Design review of a nanobody against Arabidopsis PMI1

The target was PLASTID MOVEMENT IMPAIRED 1 (PMI1) from Arabidopsis thaliana.

Target sequence, possibly a single domain: LVRIGMQKLSCLLSVEVVAAQNLPASMNGLRLGVCVRKKETKDGAVQTMPCRVSQGSADFEETLFIKCHVYYSPANGKGSPAKFEARPFLFYLFAVDAKELEFGRHVVDLSELIQESVEKMNYEGARVRQWDMNWGLSGKAKGGELALKLGFQI

Starting nanobody, numbered sequentially rather than by an antibody scheme: EVQLVESGGGLVQPGGSLRLSCAASGFTFSSEYWIGWVRRAPGKGEELVARISGSGDSTSYADSVKGRFTISADISKNTAYLQMNSLRVEDTAVYYCARDYGELYSFDYWGQGTLVTVSS

Modelled complex:
Amino acid sequence: LVRIGMQKLSCLLSVEVVAAQNLPASMNGLRLGVCVRKKETKDGAVQTMPCRVSQGSADFEETLFIKCHVYYSPANGKGSPAKFEARPFLFYLFAVDAKELEFGRHVVDLSELIQESVEKMNYEGARVRQWDMNWGLSGKAKGGELALKLGFQI
Amino acid sequence: EVQLVESGGGLVQPGGSLRLSCAASGFTFSSEYWIGWVRRAPGKGEELVARISGSGDSTSYADSVKGRFTISADISKNTAYLQMNSLRVEDTAVYYCARDYGELYSFDYWGQGTLVTVSS
Repeated sequence: LVRIGMQKLSCLLSVEVVAAQNLPASMNGLRLGVCVRKKETKDGAVQTMPCRVSQGSADFEETLFIKCHVYYSPANGKGSPAKFEARPFLFYLFAVDAKELEFGRHVVDLSELIQESVEKMNYEGARVRQWDMNWGLSGKAKGGELALKLGFQI
Repeated sequence: EVQLVESGGGLVQPGGSLRLSCAASGFTFSSEYWIGWVRRAPGKGEELVARISGSGDSTSYADSVKGRFTISADISKNTAYLQMNSLRVEDTAVYYCARDYGELYSFDYWGQGTLVTVSS
């Protein structure tokens, strides 16, 4: 179904998964993955190849590309800016062989990244194309961090 | 019987290009399966190169090949491709096509492999 009064923007979300770092020594030897999926559905989940923790780090060095759509209401000539419908994605680190372990969940709304990119173009004449994320981990991984770089293409 | 047959390997100079093909039989590309390329260089373990979902909607690449290699699929031919551009000596390896089933990273069927040699 087409949303009434909205247009469809086809996007390619890019997720460069750099590393999970500063992990406790008790995690050495675990195989970790990073999963990315739409928050509102379970379909379209994509995960990295498992990486084994060595010396407190799992170095994924893998980029995921996920095709998706964002609906928006176009800007009009009366000063109403374009409005993008929410498109939240869920990100989490997991242990391949110990799925009961939880390390926290993180949500990024692609519509907010698109909005920020539009605003930077309008005010600064530059398009922001990459967002560096360094998320604190929880649970058994408390004290560690997950490093990602997010982007999108249209 | 599930089979994966690779082709397109060979000898190429640095900076050159090759296109690998993986013809699948015994199953049809679908959302349940991913097709991946994995390589093994001399004296090294297996390295994921690229994966594509059976729907074509999602891909992944090792950062060492991102921007140079492109994975694609032609569902009508039940064939996956790996376009390799800007080849480097460190890309020298046997390249395997493999099927990845489900959400878990687990290759259940492998091809015989095709040798890619990048040398001046």

All structures and outcomes described here were predicted by a model, and none was measured experimentally.

Trial 1 made three swaps in the binder's CDR3, Y101→S, L104→Y and Y105→W, which together were predicted to be neutral. Y104 rested against target Q47, which the leucine had only grazed, while W105 kept target P50 and exchanged M49 for Q47. Position 101 had no stable contact either way. The larger rings seemed only to redistribute contacts, and the starting design remained the incumbent.

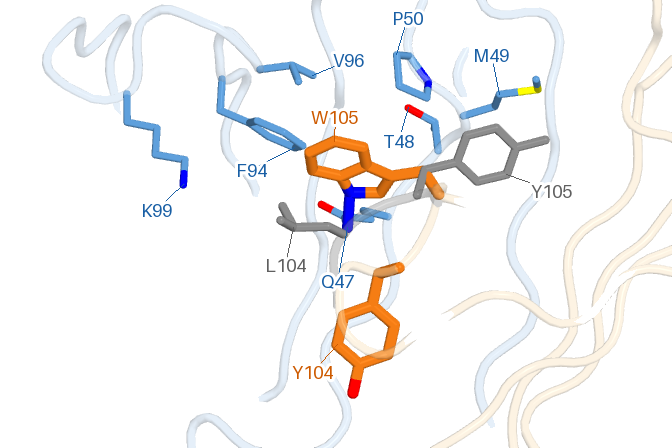
Y105→W and L104→Y near target Q47, M49 and P50, with old side chains gray, new ones orange and target residues blue. These views use one predicted model apiece and draw its polar contacts as dashes; the text counts only contacts that most of the models share.

Trial 2 paired L104→Y with Y105→N and ranked level with the incumbent, which stayed. Y104 hydrogen-bonded to target R31 and lay against M49, P50 and V96, whereas N105 only brushed R31 and P50. Binder E103 also gained a salt bridge to target K99. One tyrosine may simply have taken over the nonpolar patch that the other had vacated.

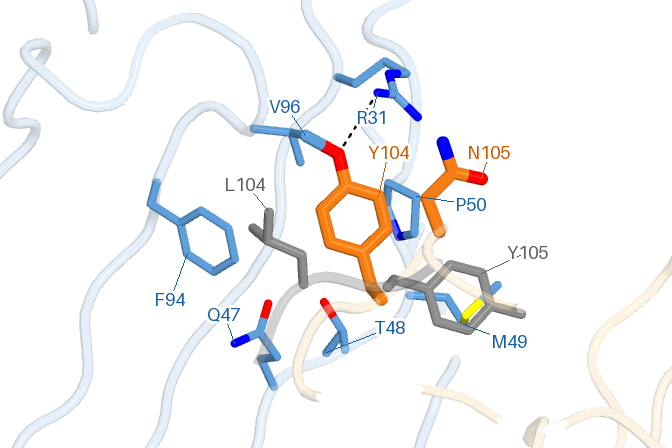
L104→Y and Y105→N near target R31, M49, P50 and V96, with the old binder overlaid on the new pose.

In trial 3, W34→V with L104→S was predicted to impair binding and was dropped. In CDR1, valine no longer reached target V46 as tryptophan had, and S104 lost a faint contact with target Q47. New contacts from binder S58, E103 and Y105 did not compensate. Losing the large hydrophobic ring was a plausible cause, although neither swap was tested alone.

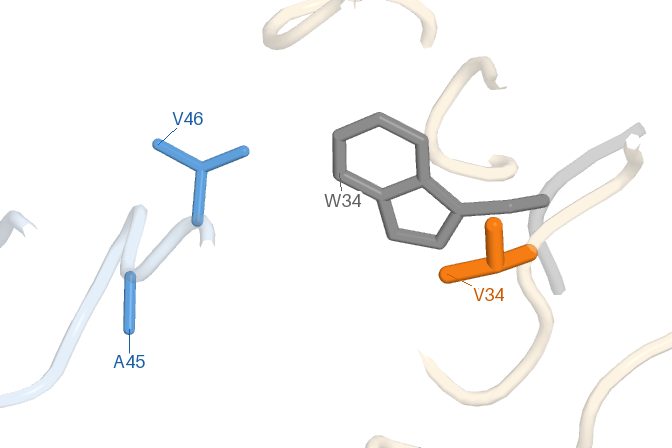
W34→V beside target A45 and V46.

Trial 4 combined D63→S, Y101→S and G102→P, ranked far higher and became the incumbent. Framework residue D63 had placed a negative charge near target E16, with E61 and E62 alongside. Serine removed that charge and hydrogen-bonded to E61 while preserving the backbone pairing. The backbone of P102 bonded to target Q47, and S101 stayed out of contact. Binder L48 gained target E62, and binder Y105 left M49 while gaining F94 and a hydrogen bond to K99. Relief of charge repulsion probably helped, but proline may also have steadied CDR3.

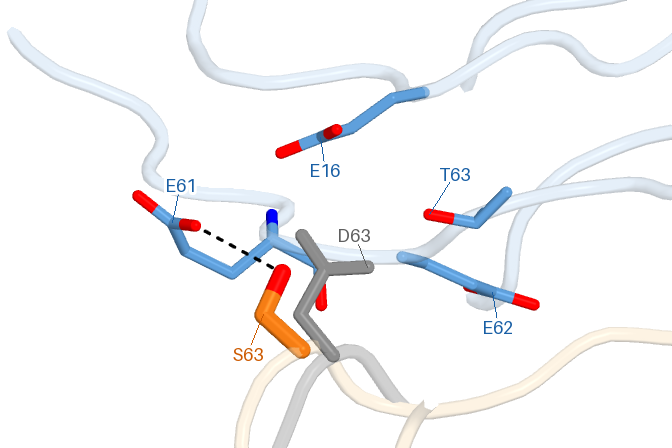
D63→S among target E16, E61, E62 and T63.

Trial 5 tested R51→I alone in CDR2, and the swap was predicted to be strongly deleterious. The arginine had formed a salt bridge with target E62, bonded to the backbone of Q47 and leaned on M49. Isoleucine could supply neither polar interaction, which likely explained why the binder could no longer be placed reliably. R51 was kept.

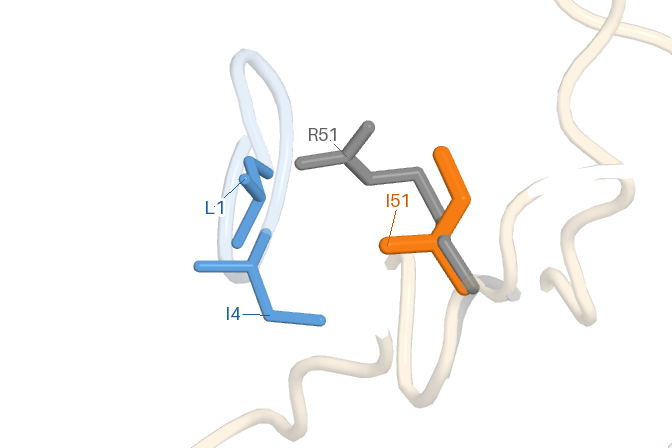
R51→I with target L1 and I4, the old binder overlaid on the new pose.

With S58→Y and E103→S in trial 6, the modelled interface deteriorated, and both were discarded. In CDR2, Y58 kept the serine's contact with target V46, added G44 and I66, and bonded to the G44 backbone. Position 103 had no lasting contact before or after, but binder S63 lost a hydrogen bond to target E61. That loss or the removal of the glutamate might have outweighed the wider footprint.

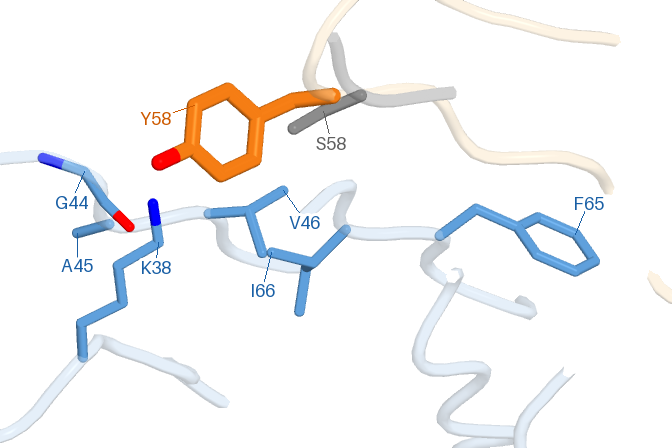
S58→Y beside target G44, V46 and I66.

Trial 7 introduced F29→V and S63→N, giving a new incumbent that was predicted to bind more tightly. Where serine had engaged only target E61, asparagine hydrogen-bonded to E16, E61 and T63 and touched E62. Its neutral amide offers the reach of aspartate and can donate hydrogen bonds, which plausibly suited this acidic patch. Position 29 in CDR1 stayed off the target, though an indirect contribution could not be excluded.

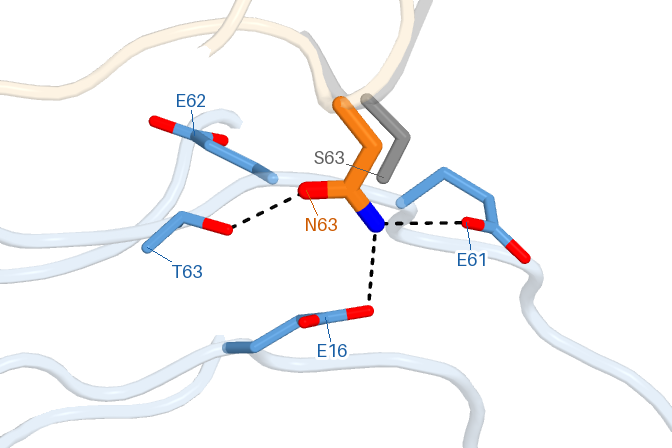
S63→N among target E16, E61, E62 and T63.

Trial 8, comprising V29→F, E103→Y and L104→E, ranked slightly lower and was set aside. None of these positions held a stable target contact in either design. Binder P102 lost its backbone hydrogen bond to target Q47, suggesting a small disturbance of CDR3.

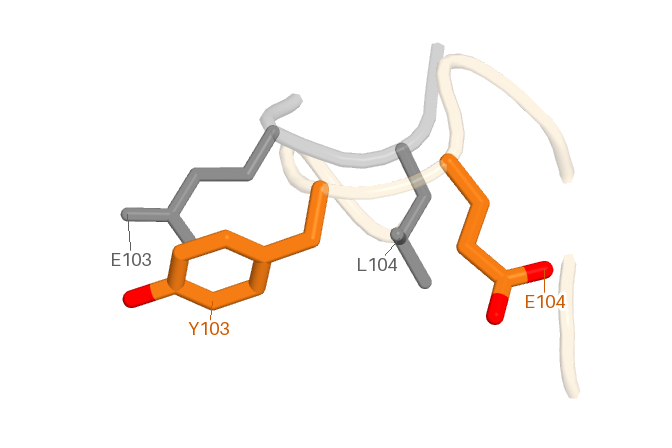
L104→E and E103→Y, with no target residue near enough to draw.

For trial 9, V29→I and S58→Y left predicted binding essentially unchanged, so the incumbent stood. Y58 spread across target G44, A45, V46 and I66, where serine had made only glancing contacts, and I29 remained out of contact. The contacts did not explain why this extra coverage brought no gain.

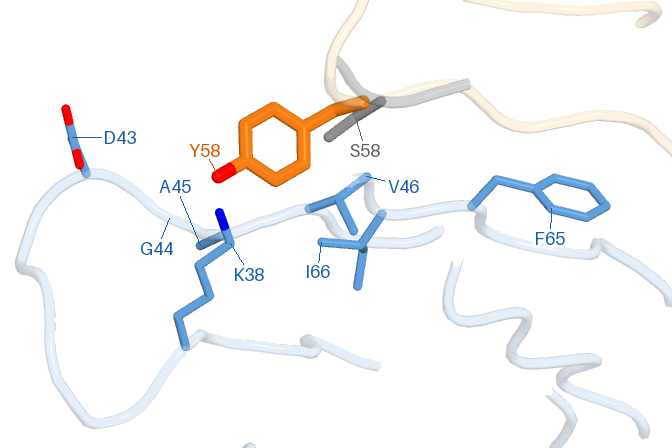
S58→Y near target G44, A45, V46 and I66.

The swaps of trial 10, S31→R, K66→A and D100→Y, were predicted to be neutral overall and were not adopted. Alanine gave up the framework lysine's salt bridge to target E16, its hydrogen bond to T63 and its contact with F65. Binder N63 also lost a hydrogen bond to target E61. In CDR3, Y100 settled against target M49, which aspartate had scarcely reached, while binder R31 found no partner. A hydrophobic gain may have offset the polar losses.

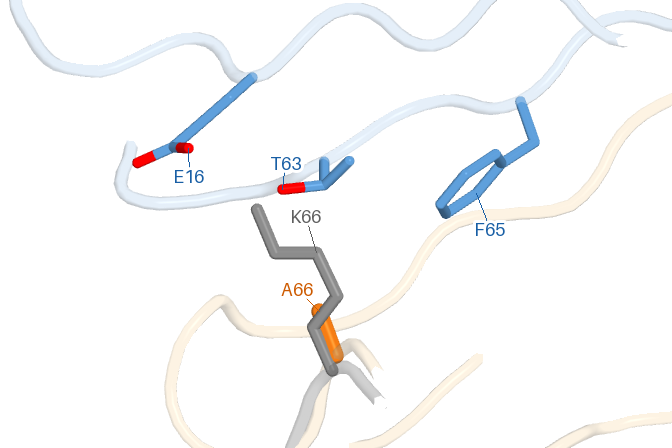
K66→A beside target E16, T63 and F65.

Trial 11 made the single swap R51→L, and the design was predicted to bind far more weakly. As with isoleucine, no dependable binding arrangement emerged. Leucine could in principle suit target M49, but could not replace the arginine's bonds to E62 and the Q47 backbone. Hydrophobic bulk appeared insufficient here, and R51 stayed.

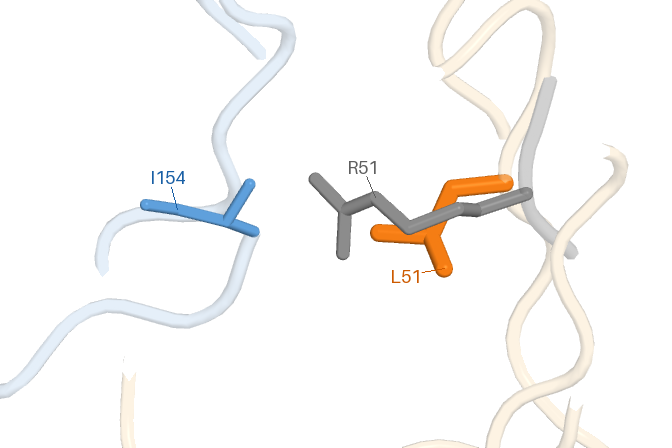
R51→L with target I154, the old binder overlaid on the new pose.

Trial 12 brought together G54→P, S58→Y, K66→A and D100→Y, a set that was predicted to be beneficial and was carried forward. Y58 now covered target K38 as well as G44, A45, V46 and I66, and Y100 again met target M49. A66 again surrendered the salt bridge to target E16. P54 made no stable contact but may have shaped CDR2. Because the other swaps had appeared earlier without a net gain, either the proline or the combination could have been responsible.

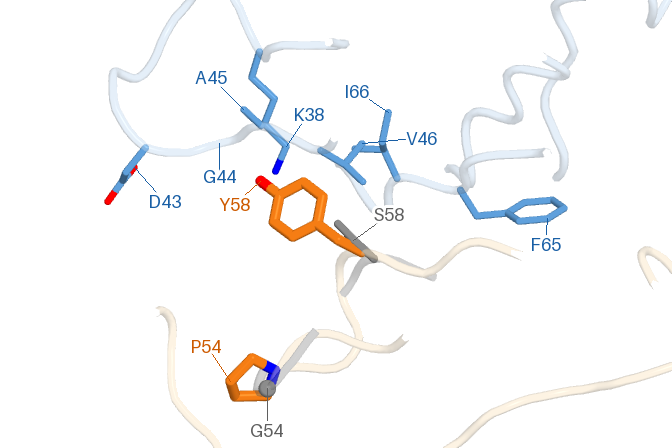
S58→Y and G54→P with target K38, G44, A45, V46 and I66.

Trial 13 tried Y105→I, which ranked about the same and left the incumbent in place. Isoleucine retained target Q47, P50, F94 and V96 but lost K99, including the hydrogen bond. Binder Y58 gained a bond to the backbone of target D43. Nonpolar coverage seemed to matter more at position 105 than the hydroxyl did.

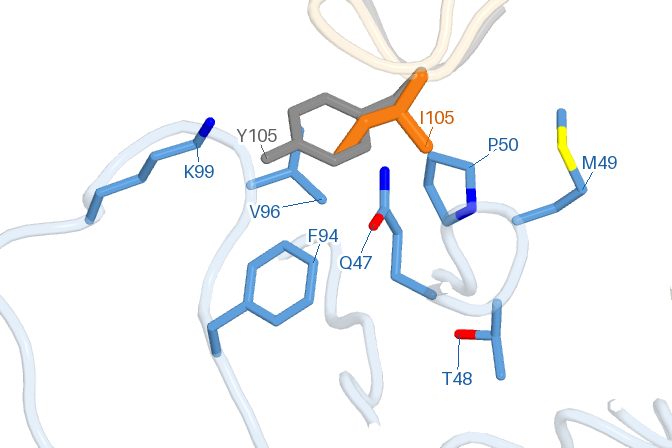
Y105→I near target Q47, P50, F94, V96 and K99.

In trial 14, Y100→F with Y105→M was predicted to be neutral, and the incumbent was retained. F100 met target M49 as tyrosine had. M105 covered target Q47, P50, F94 and V96, adding M49 and losing K99. Both hydroxyls therefore looked dispensable.

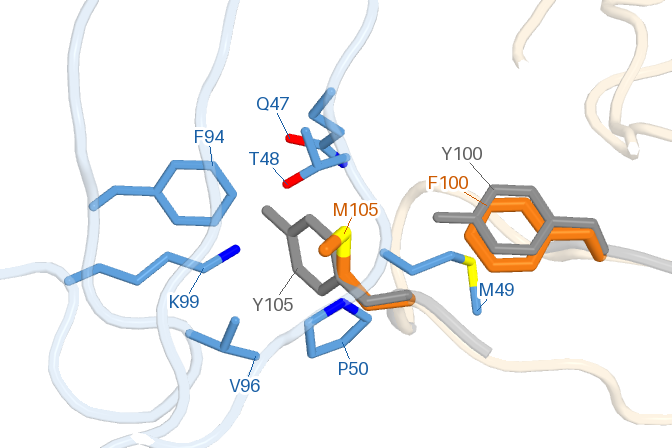
Y105→M and Y100→F near target Q47, M49, P50, F94 and V96.

The best design came from trial 12 and ranked far higher than the start, with a confidently predicted interface. It carried F29→V, G54→P, S58→Y, D63→N, K66→A, D100→Y, Y101→S and G102→P.

Final sequence: EVQLVESGGGLVQPGGSLRLSCAASGFTVSSEYWIGWVRRAPGKGEELVARISPSGDYTSYANSVAGRFTISADISKNTAYLQMNSLRVEDTAVYYCARYSPELYSFDYWGQGTLVTVSS

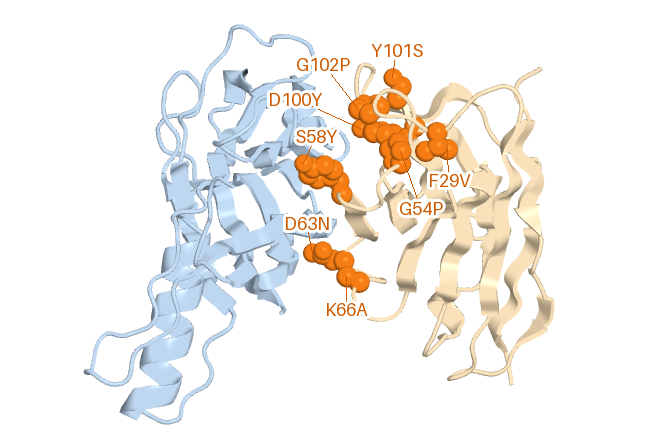
The final complex, with the target pale blue, the binder pale orange and side chains that differ from the start as orange spheres.

Overall, the predictions favored a binder whose CDR2 and adjoining framework ran along a target strand, with binder D57, T59, Y61 and N63 pairing backbone to backbone with target K67, F65, T63 and E61. They favored arginine at binder position 51, facing target E62, and a neutral hydrogen-bonding side chain at 63, with asparagine in the best design. Large side chains covered the nonpolar surfaces: binder W34 and Y58 around target V46, an aromatic at 100 against target M49, and tyrosine, isoleucine or methionine at 105 over target P50, F94 and V96. Y58 accompanied a gain in only one combination, and the salt bridge from binder K66 appeared expendable alongside Y100. The predictions argued most clearly against aliphatic replacements for R51 and, less directly, against a negative charge at binder position 63 or a small side chain at 34.